Scientist: An exposed loop tryptophan stands out on this Ycf48/Hcf136-like protein from a candidate division TA06 bacterium.

The target sequence is: MSKRGLVVLGVMLLFLATPVRPGGVDSDPKHLPDTHRKLNGVCTVTEALTWAVGDSGIILRRGGSPAWQPVDVAGIVQEHWDFHGVSFLNSNIGWVVGEKNGDPNSHLGIVLKTTNGGQTWFISWPSPPPGVRAIPFSDIHFANQRHGWITAGEKYMLRTNDGGYTWVWMLTEGRGG

The starting antibody Fv is: VH: EVQLQQSGAELVKPGASVKLSCTASGFTLYYYYMHWVKQRPEQGLEWIGRIIPAVGNIKYDPKFQGKATITADTSSNTAYLQLSSLTSEDTAVYYCARDPLMQYWGQGTTLTVSS VL: DIVLTQSQKFMSTSVGDRVSVTCKASQNLDFVVAWYQQKPGQSPKALIYSADLRESGVPDRFTGSGSGTDFTLTISNVQSEDLAEYFCQQHFNELPTFGGGTKLEIK

Modelled complex:
């Protein structure tokens, strides 16, 4: 038997067993896949459950294992959206917000909602007021399953009282009127 | 003002296809939900599906999968419902409605499927 | 499918009365219920969303209540123009369904 085969197995076992010390960098691709895409938002739900979101359709979930798992959203061209904010109330109910990418003259915002821990998603689409279009959504927070807020562009916040089925647009400028 | 103008009544034979239209005025369809709803006198209201043109996302009730095709043409500000393989069960009034809570409704299009 | 049952198909009342239209769901919907009014020969009109929130321009005499599986639309001080059919609707799972409707007659 070749001694070289044993060295390969030993190296693989060492990677699985070695913790990263505080102040160090964990560069193990099995813990966080190399996406070459910017991460923009993070939400820790419990000690064992964290979500992260980023550019070009990245949604990542870490729960029940040490590795981050990519999450797919059916019904959209996922890589056409940059995700900026994520808010989960518990392991099941959560929201992701972002903007359409690839057109510098269009920053159309989107809201995604799950009620089953990211297994399926549906679009919680805020209808814009007249004359308002192409506004990115940057952050989202929910206090409970009905009441939440979104920051949108330079001038708006959105509020929901029904879990994101409808939204009220609130203008944050013009208080000197 | 927000208005949804639907195409006129249709009389078609079983096995044919039909394409119903819903033209928006007072808003740009691209940025809004558009729903389609079927109404029969004894069966009430049935949601068929909806489109969000800005996302290119379409959702159907499973009962209408393969029967209905929802599209939108943003250059004409018009949504469409195509119904295929028509039967007497497709005889109904069809409505378009805007937004997730269906706050704005078209006037309805009567479809009659008769041999 | 989530089934919404409106047990009364017809109700008869007089101007000035108070009536309640009920809607029972086959599962817990929390608050994700809407109410629609359809007058004869007209398209449906939204009245109530999220069980108890009134649409803009809807008179105060229309109130929604309930949560979970039992929902009610109450019309106080009924007017002659309230002659209509009333439907509940749910959006709980992104597959909306409607109740069978309740026709309100005004004496």

How do they meet?

Colleague: Heavy Tyr31, Tyr33, Ile52, Ala54 and Val55 surround that tryptophan, Trp125, while the light chain reaches Arg146, Asp162 and Tyr165. Numbering is sequential along each chain, and residues not marked heavy or light are the target's. Every structure and binding effect here comes from computational prediction, not measurement.

Scientist: What does heavy I52R with light F31H do?

Colleague: It is predicted to weaken binding greatly, with no reliable pose. Originally, heavy Ile52 lies against Ile123 and Trp125, and light Phe31 against Arg146. Putting a charge on that hydrophobic patch may be costly, but the two mutations cannot be separated.

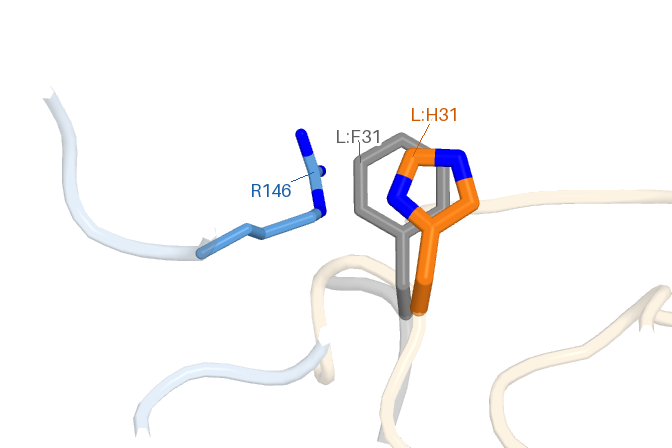
Light F31H near Arg146, overlaid on the earlier pose, with the old side chain gray, the new orange and target residues blue. Only one of the repeated predictions is pictured each time, with dashes for its possible hydrogen bonds; some don't hold up in repeat predictions, and the text doesn't count them.

Scientist: And light F31D/Y49G?

Colleague: Computed binding goes down sharply, and the placement becomes uncertain. Aspartate might pair with Arg146, but it gives up the ring resting there, while glycine removes a framework tyrosine that grazes Asp162 and Thr166.

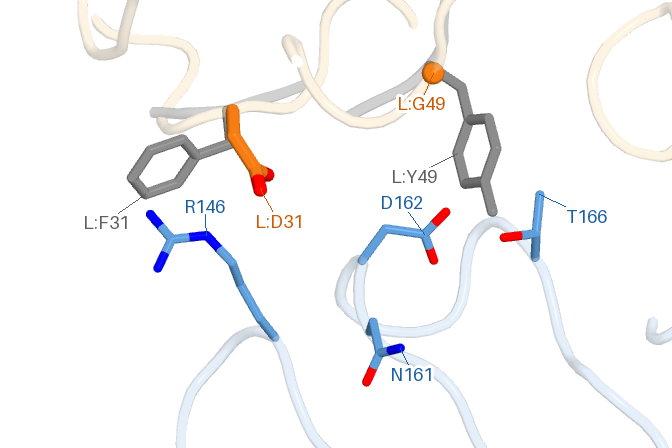
Light F31D/Y49G overlaid on the earlier pose, near Arg146, Asp162 and Thr166.

Scientist: How about heavy Y32R with light F31Y?

Colleague: That is computed to be very unfavorable, again without a trustworthy pose. Heavy Tyr32 normally leans on Ser127 and Pro128 and hydrogen-bonds to the Pro128 backbone. Flexible arginine may fit there poorly, though the added light-chain hydroxyl could also matter.

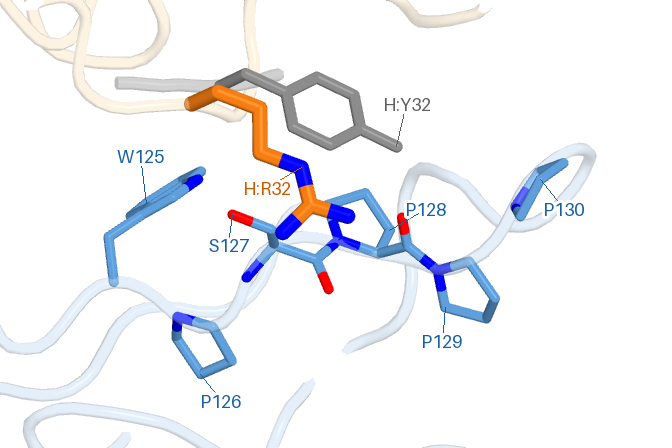
Heavy Y32R overlaid on the earlier pose, beside the stretch from Trp125 to Pro130.

Scientist: Suppose heavy Y32R comes with light Y49F instead?

Colleague: Predicted binding falls steeply, and no pose is convincing. The light mutation only trims a hydroxyl from a marginal contact, so suspicion falls on the shared arginine, although it never appears alone.

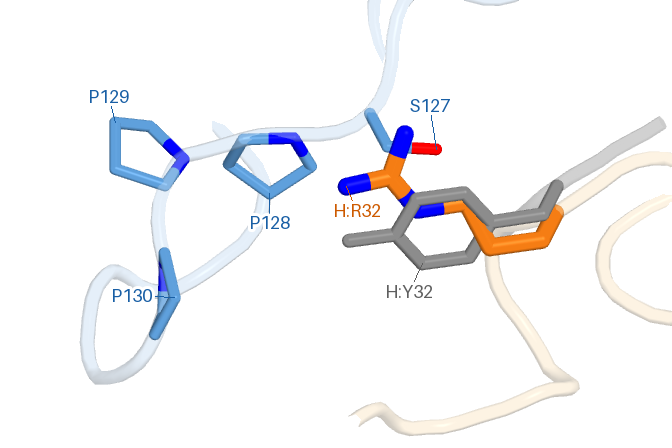
Heavy Y32R beside Ser127, Pro128, Pro129 and Pro130.

Scientist: What about light V32P by itself?

Colleague: It is predicted to weaken binding severely, leaving no dependable pose. Light Val32 sits against Tyr165. Proline is also nonpolar, but it restricts the backbone and lacks an amide hydrogen, so it may distort CDR-L1.

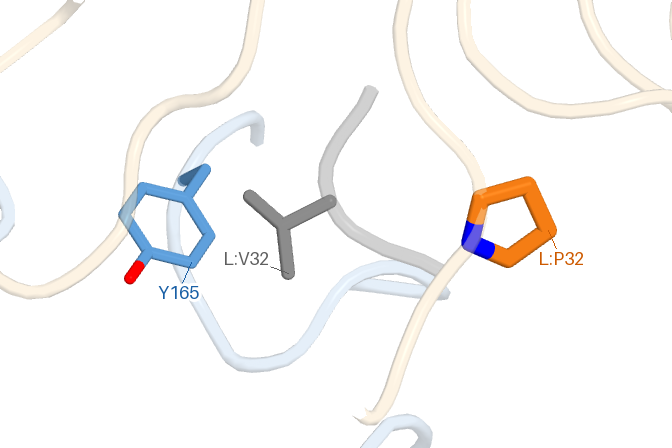
Light V32P overlaid on the earlier pose, next to Tyr165.

Scientist: And heavy Y33D with light V32L?

Colleague: Computed binding drops heavily, with no settled pose. Heavy Tyr33 had covered Trp125 and hydrogen-bonded to the Ile123 and Trp125 backbones. Aspartate probably lacks the reach and surface for that, and leucine might crowd Tyr165.

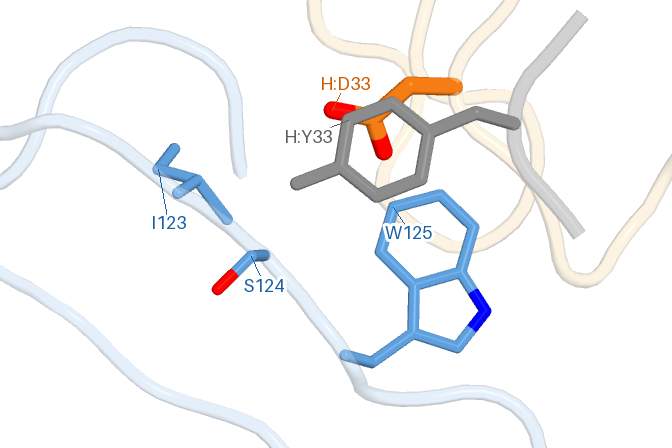
Heavy Y33D beside Ile123, Ser124 and Trp125.

Scientist: What happens with heavy P100L?

Colleague: It is predicted to strengthen binding and replaces the start as the incumbent. Proline only brushes Ser127 and Tyr165, whereas leucine reaches from CDR-H3 onto Phe122 and Tyr165. That hydrophobic contact seems to outweigh losing heavy Tyr33's bond to Trp125 and heavy Val55's contact with Ile123.

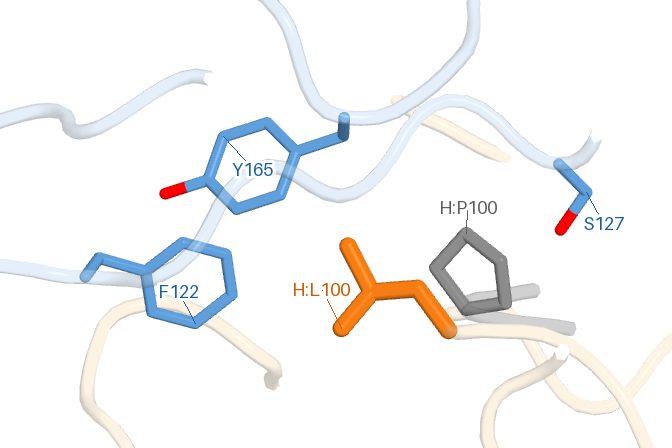
Heavy P100L with Phe122, Ser127 and Tyr165.

Scientist: From there, heavy A54S/D99E with light S50R/D52Q?

Colleague: The set is computed to be strongly unfavorable, and the pose is unresolved. In the incumbent, heavy Ala54 touches Leu108 and Trp125, heavy Asp99 hydrogen-bonds to Ser127, light Ser50 does so to Asp162, and light Asp52 forms a salt bridge with Arg146. Longer side chains could upset those hydrogen bonds, and glutamine loses the bridge's negative charge, but no single culprit emerges.

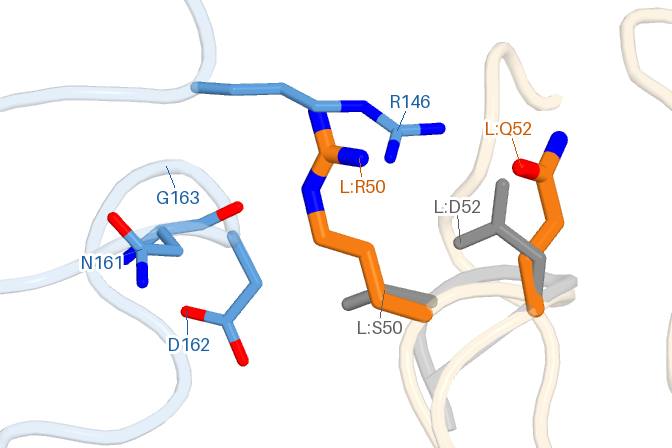
Light S50R/D52Q overlaid on the earlier pose, near Arg146 and Asp162.

Scientist: And light E55Y alone?

Colleague: Computed binding goes down. Neither side chain touches the target consistently, and heavy Tyr33 even regains its bond to Trp125, so the contacts don't explain this step.

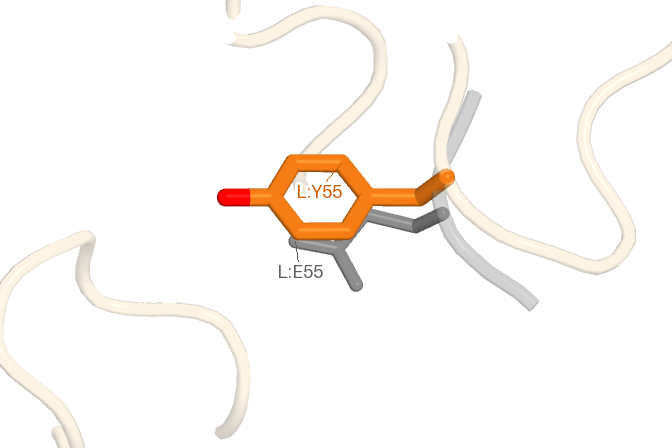
Light E55Y, with no target residue close enough to draw.

Scientist: What about heavy L100I/L101F?

Colleague: The pair is computed to be favorable and becomes the incumbent. Heavy Ile100 keeps Phe122 and Tyr165 and adds Ser124, while heavy position 101 trades Thr166 for Tyr165. Light Tyr49 and Leu53 settle against Thr166 and Asp162, respectively, though light His91 leaves Tyr165. Broader packing may explain the gain, which belongs to the mutations jointly.

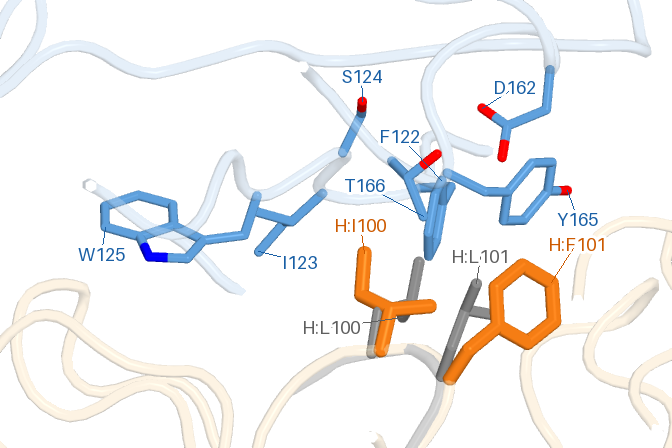
Heavy L100I/L101F among Phe122, Ser124, Tyr165 and Thr166.

Scientist: Then heavy I52L/N57H/F101L with light E94G?

Colleague: Computed binding goes up, making this the incumbent. Heavy Leu52 still covers Ile123 and Trp125, heavy His57 preserves the hydrogen bond to the Gly75 backbone, and the restored heavy Leu101 meets both Tyr165 and Thr166. Light Gly94 largely gives up Phe122.

Elsewhere, heavy Tyr31 gains Arg133, heavy Tyr33 bonds to the Ile123 backbone and light His91 returns to Tyr165, while heavy Ala54 loses Lys100 and Trp125, and heavy Val55 loses Ile76. The interface may sit better overall, but no one mutation can be credited.

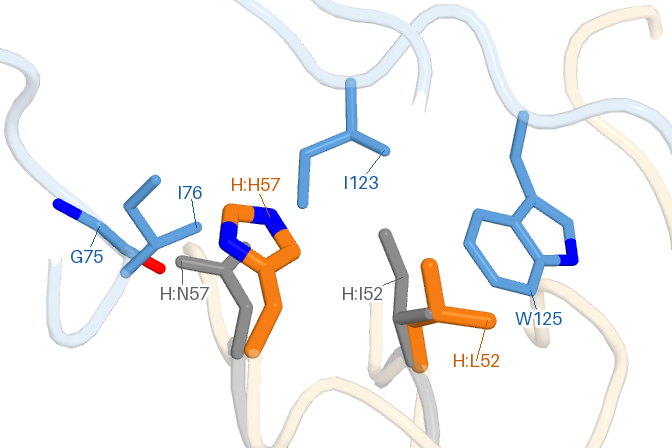
Heavy I52L/N57H beside Gly75, Ile76, Ile123 and Trp125.

Scientist: How does heavy Y33H fare?

Colleague: It is predicted to weaken binding substantially. Histidine keeps the hydrogen bond to the Ile123 backbone but no longer presses against Ile123 or Trp125. Heavy Tyr31 also loses Leu108 and Arg133, and heavy Tyr32 its bond to Pro128. The larger ring apparently supplies packing and steadies its neighbors.

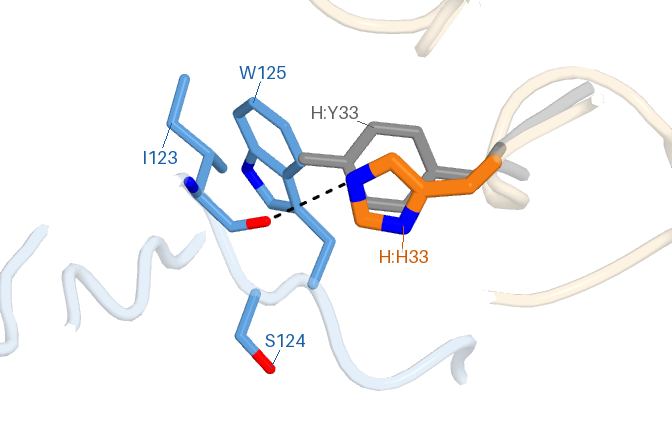
Heavy Y33H with Ile123, Ser124 and Trp125.

Scientist: And heavy Y32M/Y33M/R50S with light D30I?

Colleague: Computed binding goes far down. Heavy Met32 retains only Ser127 and heavy Met33 only Trp125, so both hydrogen bonds to the target backbone disappear. Heavy Tyr31 and Leu52 shed contacts too. The other mutations alter only glancing contacts, which suggests the missing tyrosines matter most.

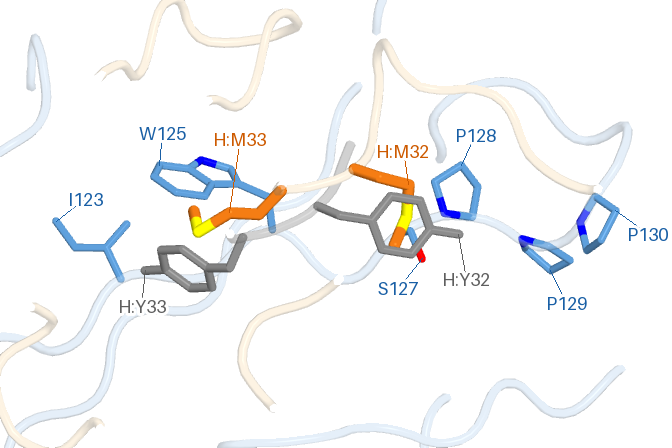
Heavy Y32M/Y33M near Ile123, Trp125, Ser127 and Pro128.

Scientist: What about heavy Y32F/Y33H?

Colleague: That is computed to be highly unfavorable. Heavy Phe32 keeps Ser127 but, lacking the hydroxyl, makes no bond to Pro128, and it stops touching that proline. Heavy His33 again makes only its hydrogen bond. Since heavy Y33H alone already causes a large predicted loss, phenylalanine's own cost is unclear.

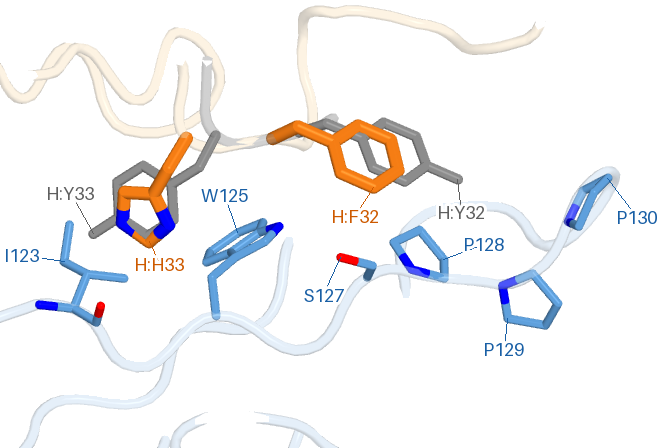
Heavy Y32F/Y33H near Ile123, Trp125, Ser127 and Pro128.

Scientist: And heavy V55A/I100L with light E55Y/N93V?

Colleague: Together they are predicted to weaken binding markedly. Heavy Ala55 keeps Trp125 but cannot reach Trp81 or Ile123. Heavy Leu100 exchanges Ser124 and Tyr165 for Phe122, and heavy Tyr31 shifts toward Ser127 and Ala134. Neither mutated light residue holds a contact. Reduced hydrophobic coverage may contribute, as may light E55Y, already computed to be unfavorable alone.

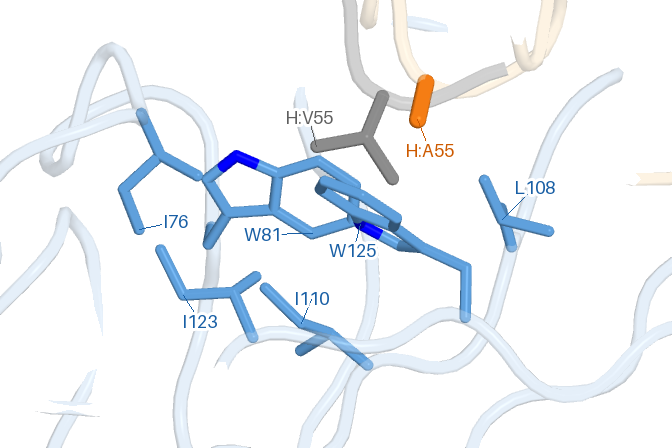
Heavy V55A near Trp81, Ile123 and Trp125.

Scientist: Which design comes out best overall?

Colleague: The one carrying heavy I52L/N57H/P100I and light E94G. Its modelled interface is confident, and its predicted binding is far stronger than the start's.

Its sequence is: VH: EVQLQQSGAELVKPGASVKLSCTASGFTLYYYYMHWVKQRPEQGLEWIGRILPAVGHIKYDPKFQGKATITADTSSNTAYLQLSSLTSEDTAVYYCARDILMQYWGQGTTLTVSS VL: DIVLTQSQKFMSTSVGDRVSVTCKASQNLDFVVAWYQQKPGQSPKALIYSADLRESGVPDRFTGSGSGTDFTLTISNVQSEDLAEYFCQQHFNGLPTFGGGTKLEIK

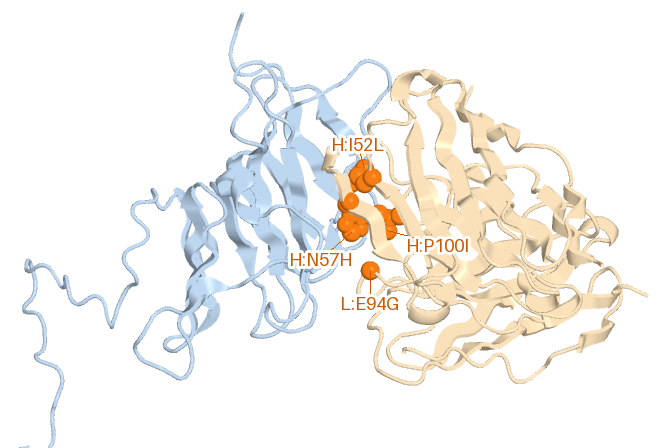
The final complex, with the target pale blue, the binder pale orange and side chains differing from the start as orange spheres.

Scientist: So what does this target want?

Colleague: The predictions favor tyrosines at heavy 31, 32 and 33, combining ring packing with hydrogen bonds to the target backbone from Ile123 to Pro128. The evidence is clearest for heavy Tyr33, while heavy Tyr31 is never varied. They also favor branched hydrophobic residues at heavy 52 and 55 over Ile123 and Trp125, and at heavy 100 and 101 against Tyr165, alongside light Val32.

The best model keeps heavy His57 bonded to Gly75, heavy Asp99 to Ser127, and light Phe31 and Asp52 against Arg146, though their individual worth is unresolved. The predictions argue against histidine at heavy 33, proline at light 32 or heavy 100, and tyrosine at light 55. More tentatively, they discourage charged replacements at heavy 32, 33 and 52.